Mutating an antibody Fv against an ArnR1-like winged helix-turn-helix domain

The surface this antibody covers spans helices, strands and connecting loops of an ArnR1-like winged helix-turn-helix domain-containing protein from Ferroglobus. The helices are rich in charged side chains, while the strands mix charges with small hydrophobic groups. All structures and binding changes here are computed, not measured.

Target sequence: MHERRSKFEIIYEILCRTQTPASKTKIVYGANLNFKLAEKYFSLLEEMSLLEKVKIDGKTCYAITEKGREFIKRYEELAKDISKDVIAKYL

Starting Fv: VH: QVQLVQSGAEVKKPGSSVKVSCKASGGTFRSDWISWVRQAPGQGLEWMGGIQSTYGDTNYAQKFQGRVTITADESSAYMELSSLRSEDTAVYYCATDLQYDGGQYLGYWGQGTLVTVSS VL: DIQMTQSPSTLSASVGDRVTITCRASQNIYNYLAWYQQKPGKAPNLLIYKASNLPTGVPSRFSGSGSGTEFTLTISSLQPDDLATYYCQQQLSSTTFGQGTKVEVK

Backbone model:
């Protein structure tokens, strides 16, 4: 209920949800963000070359890059060693 | 390294439904896009839809909207096609990319499942 | 709806020939294009992703080029094992395949 996602968990979710190009509205709704916060993440992810813009029928959409796909997979590898239950016990 | 293993061939009557399964062997469906593609005898490839395995986001081809349902968990994906017609006779493939590279490009394919719709 | 048109529909060439297959998109798909090879009775295999990237294990005689609306698959020296049907696929919006190009080896 009251779980707060880390910044990296939000990045991971945005990248997963843009494996098919998606509009800003779809990403914001799906990842439970607000538009102001989402714009900061889009700018960050574009600067890091993890996300890119494409136009589909004149509408701007966001799509994961090849570097972004690498990020997802490496994040998952690290996450195998991280137990949320153990972390919550001490932090 | 990862193999996709699909359920066996099926013979169906018009108006019924079919559910084809696809299991990841040697891995899981984590942060993957899983697609279903069919091929009628002597015809080309036709994309039916797909699902993002972590968050469950789906996308369906307009032709199949309302008749197809795609679901997934960490080990398996499923495609259900309802209101079957004879023109639905085809080999049904699941496909995914389980590597860092390739993105949504379908690098791993199941062996295919023949679904025959006849009276 | 992004339409993908391949040419030619059928191609016959000799071992050692350079083979070129063209795929055209009805609108800009940037480099969101893949090429697949399918041999009779088998599932398709990925040959090229993101227009020009060659997956590990795919022979170097295969190459892809293009961006935007026009894309090319090239086989630099056709081999008997290349007898197959080749498909392009766009993945920008509501994924579509081209109709296929059947390559026959003389």
């Amino acid at each position: 209920m009251h779980e707060r996602r880390s910044k990296f968990e939000i990045i991971y979710e945005i990248l997963c949800r843009t494996q098919t190009p998606a509009s800003k509205t779809k990403i914001v709704y799906g990842a439970n963000l607000n538009f102001k916060l989402a714009e900061k993440y889009f700018s960050l992810l574009e600067e890091m070359s993890l996300l890119e813009k494409v136009k589909i029928d004149g509408k701007t959409c966001y799509a994961i890059t090849e570097k972004g796909r690498e990020f997802i997979k490496r994040y998952e590898e690290l996450a195998k060693d991280i137990s949320k239950d153990v972390i919550a016990k001490y932090l | 390294q990862v193999q996709l293993v699909q359920s066996g061939a099926e013979v169906k009557k018009p108006g019924s439904s079919v559910k084809v399964s696809c299991k990841a062997s040697g891995g899981t469906f984590r942060s993957d896009w899983i697609s279903w593609v069919r091929q009628a005898p002597g015809q080309g490839l036709e994309w039916m839809g797909g699902i993002q395995s972590t968050y469950g986001d789906t996308n369906y081809a307009q032709k199949f909207q309302g008749r197809v349902t795609i679901t997934a968990d960490e080990s398996s994906a499923y495609m259900e096609l309802s209101s079957l017609r004879s023109e639905d006779t085809a080999v049904y493939y699941c496909a995914t990319d389980l590597q860092y590279d390739g993105g949504q490009y379908l690098g791993y394919w199941g062996q295919g499942t023949l679904v025959t719709v006849s009276s | 709806d992004i339409q993908m048109t391949q040419s030619p529909s059928t191609l016959s060439a000799s071992v050692g020939d350079r083979v070129t297959i063209t795929c055209r998109a009805s609108q800009n798909i940037y480099n969101y294009l893949a090429w697949y090879q399918q041999k009779p009775g088998k599932a398709p295999n990925l040959l090229i992703y993101k227009a020009s990237n060659l997956p590990t294990g795919v022979p170097s005689r295969f190459s892809g080029s293009g961006s935007g609306t026009e894309f090319t698959l090239t086989i630099s020296s056709l081999q008997p094992d290349d007898l197959a049907t080749y498909y392009c696929q766009q993945q920008l919006s509501s994924t579509t395949f081209g109709q296929g190009t059947k390559v026959e080896v003389k």

Numbering is sequential along each chain. Binder residues are marked VH or VL, and unmarked residues belong to the target. Each variant is made from, and compared with, the best design so far, called the working design.

Variant 1. Versus the working design, the variant with VH Y55N and VL Y49Q is probably a much weaker binder. VH Y55, in CDR-H2, lies across Y12, E13, C16 and R17 on a target helix, whereas framework residue VL Y49 only grazes E66. The variant has no reliable modelled position on the target. Asparagine cannot cover the area a ring does, which makes VH Y55N the likelier cause.

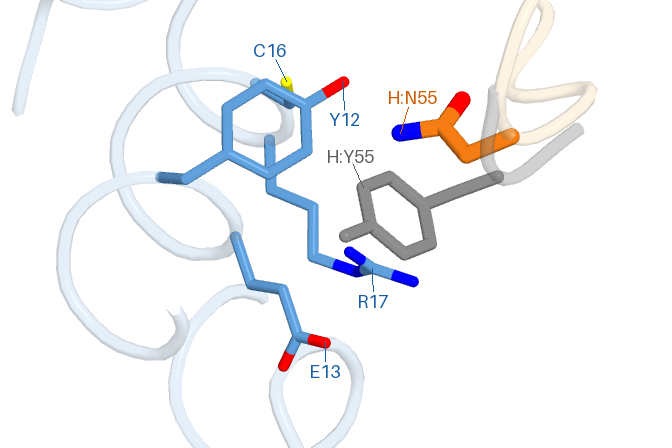
VH Y55N beside target Y12, E13, C16 and R17, with the old side chain gray, the new one orange and target residues blue. Only one of the repeated predictions is pictured each time, with dashes for its possible hydrogen bonds; a bond that most other predictions lack is treated as absent in the text.

Variant 2. With VH Y100D and VL L92I, predicted engagement with the target fades sharply. VH Y100, in CDR-H3, skims E70 and K73, and VL L92, in CDR-L3, rests against V54 and I56. No dependable complex emerges. Aspartate may be repelled by E70, and isoleucine, which branches nearer the backbone, may fit the hydrophobic strand less well.

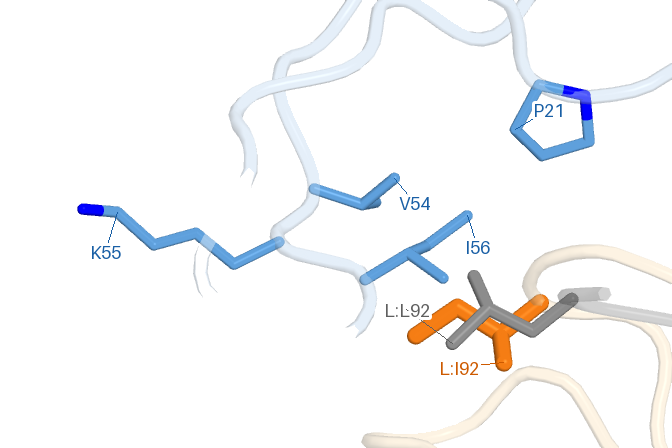
VL L92I overlaid on the earlier pose, near target P21, V54, K55 and I56.

Variant 3. The likely effect of VH W33F and VH Q104K is that binding gets much weaker. VH W33, in CDR-H1, leans on T20 in a target loop, and VH Q104, in CDR-H3, brushes Q19 and R69. The variant's placement is uncertain. A smaller ring may cover T20 less fully, and lysine would bring positive charge toward R69.

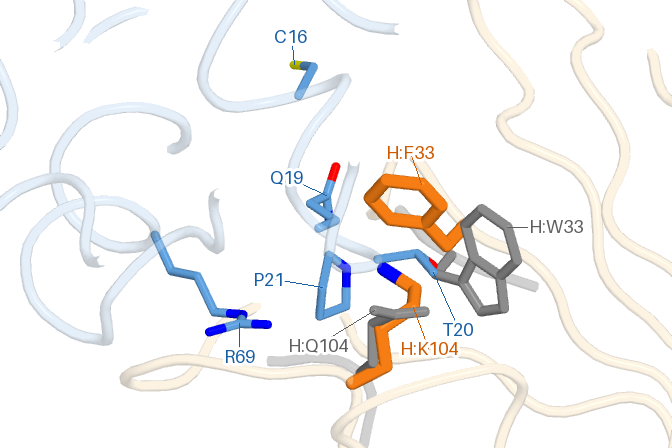
VH Q104K and VH W33F overlaid on the earlier pose, near target C16, Q19, T20, P21 and R69.

Variant 4. The mutations are VH Q52L and VL Y30R, and the predicted hold on the target is far looser. VH Q52, in CDR-H2, sits against C16 and hydrogen bonds to Q19. VL Y30, in CDR-L1, covers V54 and hydrogen bonds to the K55 backbone. No clear binding mode remains. Leucine cannot make the polar link, and arginine replaces a flat ring with a flexible cation near K55, so either could be responsible.

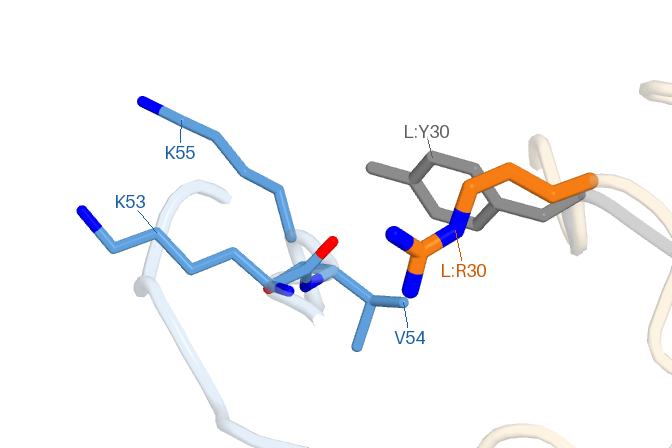
VL Y30R overlaid on the earlier pose, near target K53, V54 and K55.

Variant 5. The binder bearing VH S31L and VH T54W is predicted to fall far short of the working design. VH S31, in CDR-H1, hydrogen bonds to K73 and E76 through its side chain, and to Q19 and E76 through its backbone. VH T54, in CDR-H2, just reaches Y12. The variant cannot be placed reliably. Leucine removes the hydroxyl from a polar network, and both new side chains may be too bulky.

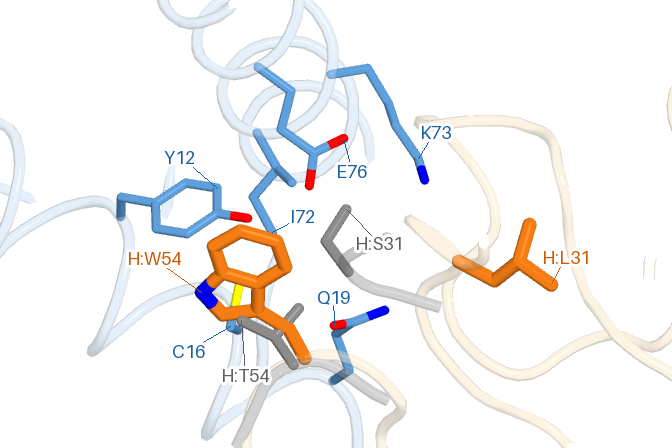
VH S31L and VH T54W overlaid on the earlier pose, near target Y12, C16, Q19, I72, K73 and E76.

Variant 6. Against the working design, the variant with VH Y55L and VH G103P is probably much the weaker binder. Its orientation on the target is unresolved. Leucine is hydrophobic but lacks the broad face that tyrosine presents to Y12, E13, C16 and R17. VH G103 makes only glancing contact with R69, yet proline could also do harm by restricting the CDR-H3 backbone.

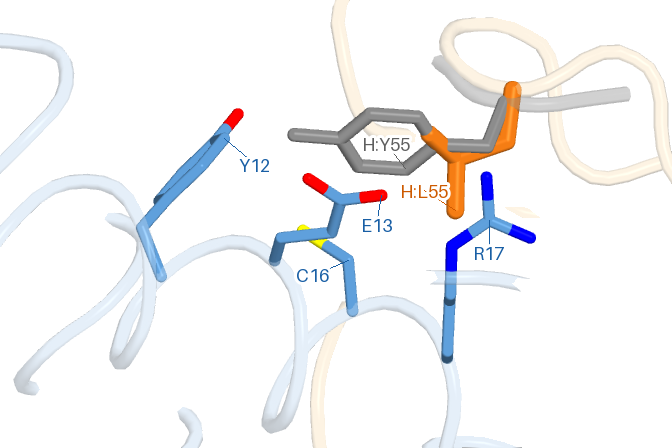
VH Y55L overlaid on the earlier pose, near target Y12, E13, C16 and R17.

Variant 7. With VH T54V and VH Y100E, modelled engagement drops steeply. The original residues lie at the fringe, by Y12 and by E70 and K73 respectively, and such light contacts do not explain why no convincing complex forms. Both acids tried at VH 100 accompany large losses, suggesting that the ring matters or that negative charge is unwelcome, though neither is tested alone.

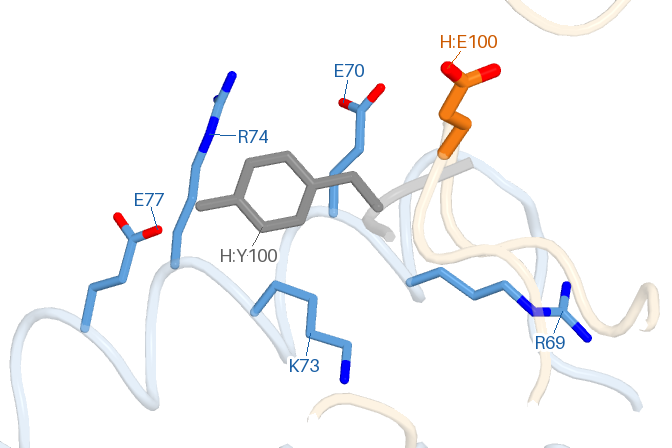
VH Y100E overlaid on the earlier pose, near target R69, E70, K73, R74 and E77.

Variant 8. The expected effect of VH R30Q and VL Y30S is much weaker binding. VH R30, in CDR-H1, lies against E76, and glutamine removes its complementary charge. Serine at VL 30 keeps a hydroxyl but is probably too short to cover V54 and reach the K55 backbone. New contacts cannot be assigned with confidence.

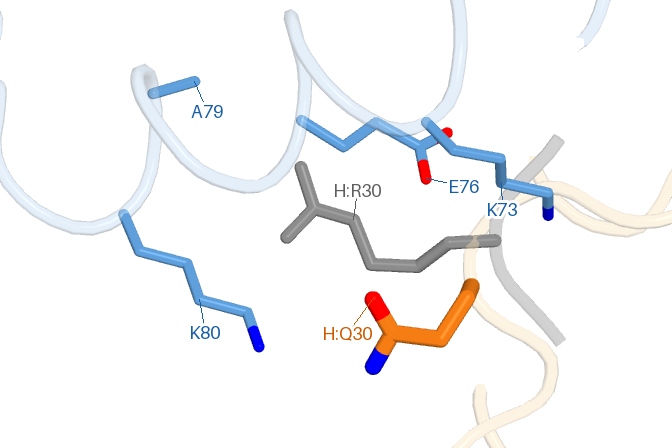
VH R30Q overlaid on the earlier pose, near target K73, E76, A79 and K80.

Variant 9. Pairing VH S31T with VL Y30S gives a far looser predicted hold. Again no trustworthy arrangement emerges. Threonine keeps the hydroxyl that serine offers K73 and E76, although its methyl group might crowd them. Because VL Y30S is shared with variant 8, losing that ring from V54 is the simplest explanation for both.

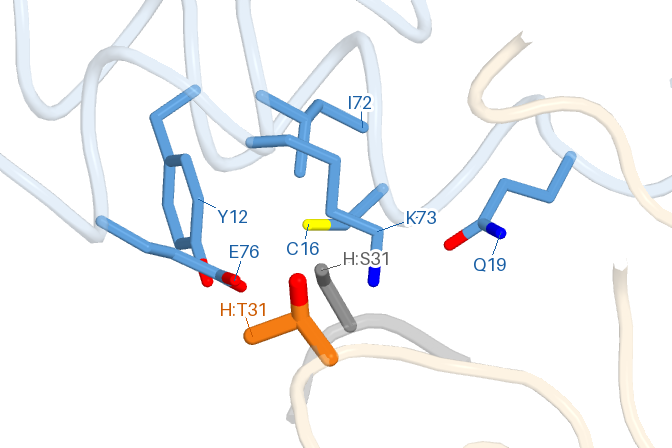
VH S31T overlaid on the earlier pose, near target Y12, C16, Q19, I72, K73 and E76.

Variant 10. The binder bearing VH D101L and VH G102A is predicted to outperform the working design. In CDR-H3, VH D101 sits at the edge of E66, and the leucine replacing it grazes R69 instead. VH G102 has no steady contact, whereas alanine packs against E66. Removing an acid near an acid and adding a small packing surface plausibly outweigh the accompanying loss of the hydrogen bond from VH Q52 to Q19. Both mutations enter the working design.

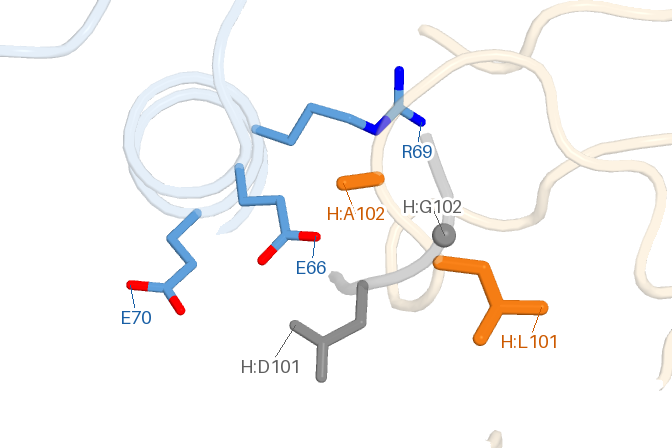
VH G102A and VH D101L beside target E66, R69 and E70.

Variant 11. Versus the new working design, the variant with VH Y55R and VL Y32W is probably a far weaker binder. Arginine retains only C16 from the tyrosine's packing and puts positive charge close to R17. VL Y32, in CDR-L1, hydrogen bonds to E52 and covers V54 and A63. Tryptophan keeps A63 and gains P21, but gives up E52 and V54. The backbone bond from VH S31 to E76 also goes, as does the packing of VH Q52 on C16 and VH D57 on R17, suggesting a wider disturbance.

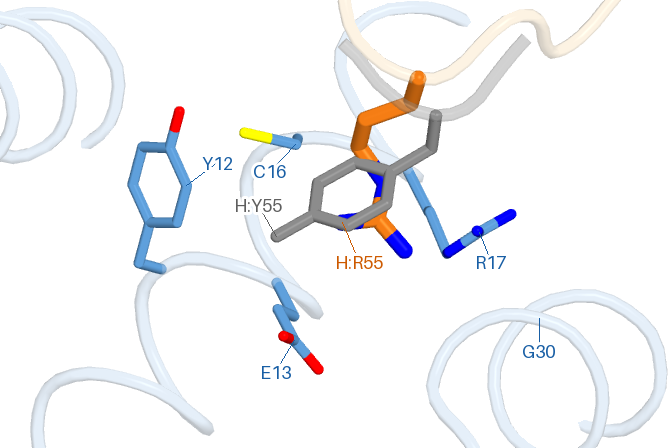
VH Y55R beside target Y12, E13, C16, R17 and G30.

Variant 12. With VH D57E and VH Q99E, engagement with the target likely fades. In CDR-H2, the longer acid at VH 57 keeps the salt bridge to R17 but no longer packs against it. In CDR-H3, VH Q99 skims R69 and K73, while glutamate packs on K73 and hydrogen bonds to R69 through its backbone. VH S31 loses its backbone bond to E76. The new contacts apparently do not repay those lost.

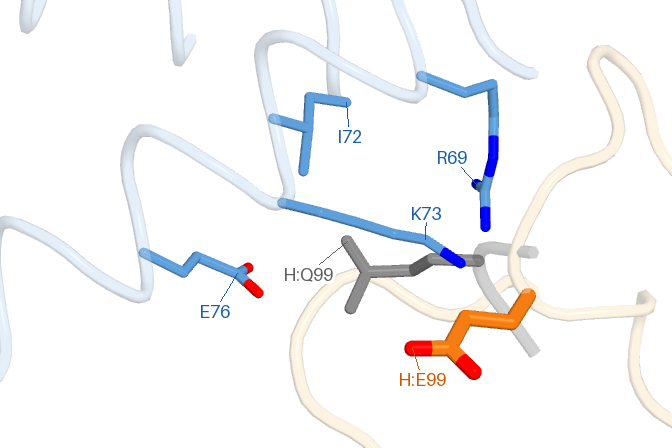
VH Q99E beside target R69, I72, K73 and E76.

Variant 13. The likely effect of VH G103N and VH Q104L is that binding gets neither stronger nor weaker. Asparagine loses the glycine's faint contact with R69. In the working design VH Q104 hydrogen bonds to T20, whereas leucine merely brushes Q19. That bond therefore seems dispensable. Neither mutation is carried forward.

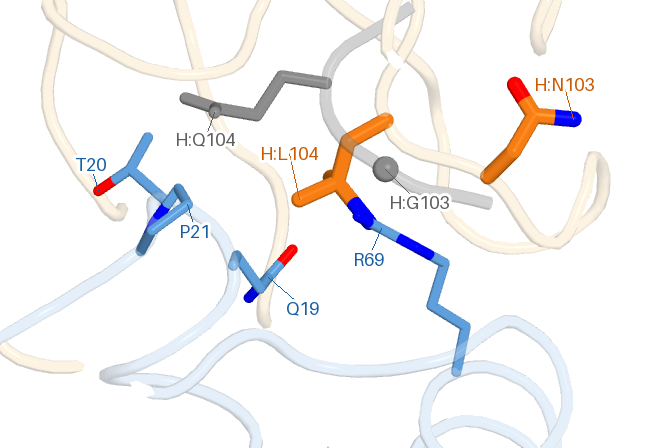
VH Q104L and VH G103N beside target Q19, T20, P21 and R69.

Variant 14. The mutations are VL Y30F and VL Y32F, and the expected hold is much looser. Both rings remain, but the hydroxyls available to the K55 backbone and E52 are gone, and the Fv finds no well-defined seat. At least one hydroxyl appears important, perhaps because hydrogen bonds fix the orientation of the rings over V54.

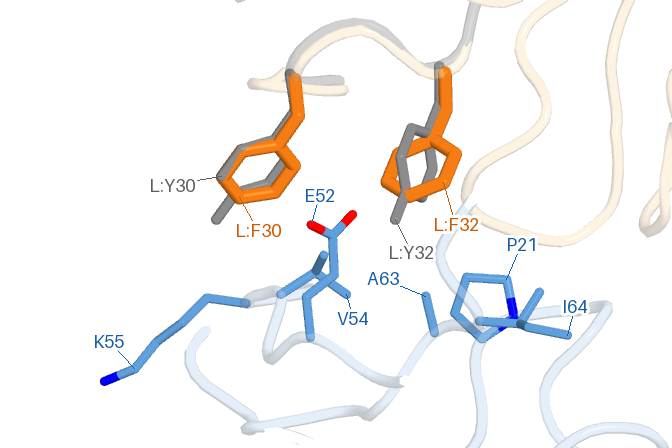
VL Y32F and VL Y30F overlaid on the earlier pose, near target P21, E52, V54, K55, A63 and I64.

Variant 15. The binder bearing VH Q99S and VL S94L is predicted to surpass the working design. Serine still grazes R69 but withdraws from K73, and VL 94, in CDR-L3, has no steady target contact before or after. The gains appear elsewhere: VH Q52 regains its hydrogen bond to Q19, and VH N59 bonds to T20 and K26, while VH Q104 releases T20. The effect is probably indirect, through a resettling of the loops. Both mutations are kept.

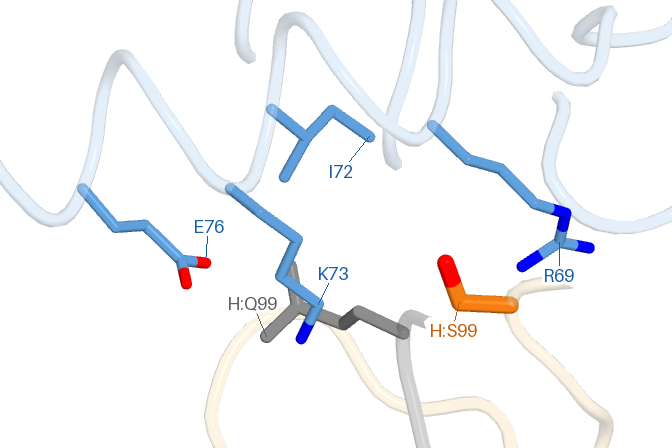
VH Q99S beside target R69, I72, K73 and E76.

Variant 16. Versus the working design, the variant with VH W33F and VH Y55F is probably the weaker binder. VH F33 still meets T20, and VH F55 still spans Y12, E13, C16 and R17, so the contacts do not explain the decline. It is milder than with the nonaromatic replacements at VH 55, consistent with a need for a ring, although the partner mutations and backgrounds differ.

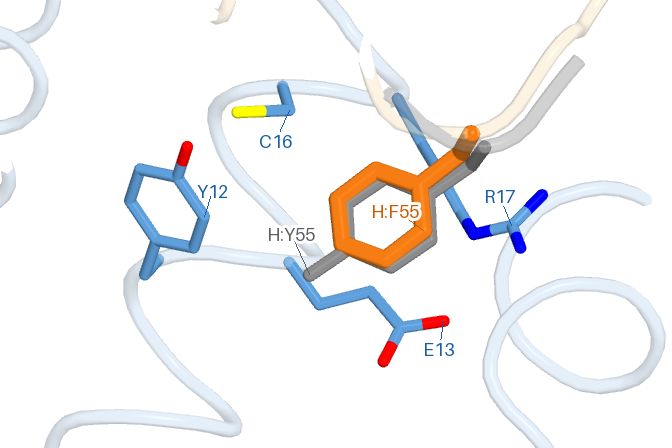
VH Y55F beside target Y12, E13, C16 and R17.

The best design is variant 15, carrying VH Q99S, VH D101L, VH G102A and VL S94L. It is predicted to bind far better than the starting Fv, with moderate confidence in the modelled interface.

Final Fv: VH: QVQLVQSGAEVKKPGSSVKVSCKASGGTFRSDWISWVRQAPGQGLEWMGGIQSTYGDTNYAQKFQGRVTITADESSAYMELSSLRSEDTAVYYCATDLSYLAGQYLGYWGQGTLVTVSS VL: DIQMTQSPSTLSASVGDRVTITCRASQNIYNYLAWYQQKPGKAPNLLIYKASNLPTGVPSRFSGSGSGTEFTLTISSLQPDDLATYYCQQQLSLTTFGQGTKVEVK

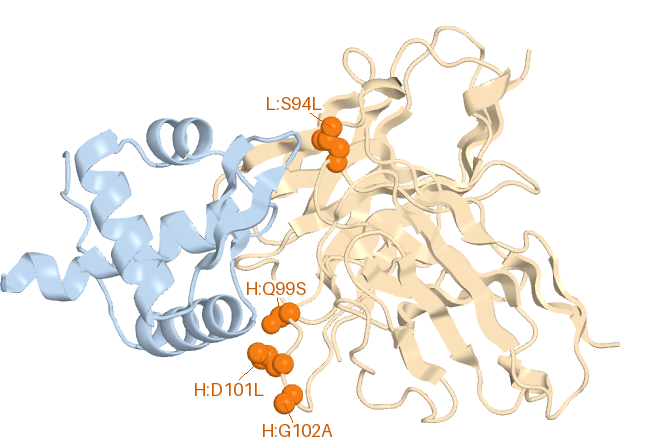
The final complex, with the target pale blue, the binder pale orange and side chains that differ from the start as orange spheres.

On the helical side of this target, the predictions favor tyrosine at VH 55 across Y12, E13, C16 and R17, aspartate at VH 57 against R17, and tryptophan at VH 33 on T20. Compact polar residues complete the surface: VH S31 and VH D32 serve K73, VH S31 also serves E76, VH Q52 bonds to Q19, and VH N59 bonds to T20 and K26. On the strands, they favor tyrosines at VL 30 and VL 32, combining packing on V54 with hydrogen bonds to K55 and E52, and leucine at VL 92 over V54 and I56.

The modelled gains come from the periphery, with uncharged residues at VH 99, 101 and 102 and leucine at VL 94. The predictions disfavor removing the interface rings or their hydroxyls, enlarging VH S31, placing an acid at VH 100, and bringing positive charge toward R17. Since every variant pairs two mutations, these preferences are inferences about combinations, and no single mutation's contribution is established.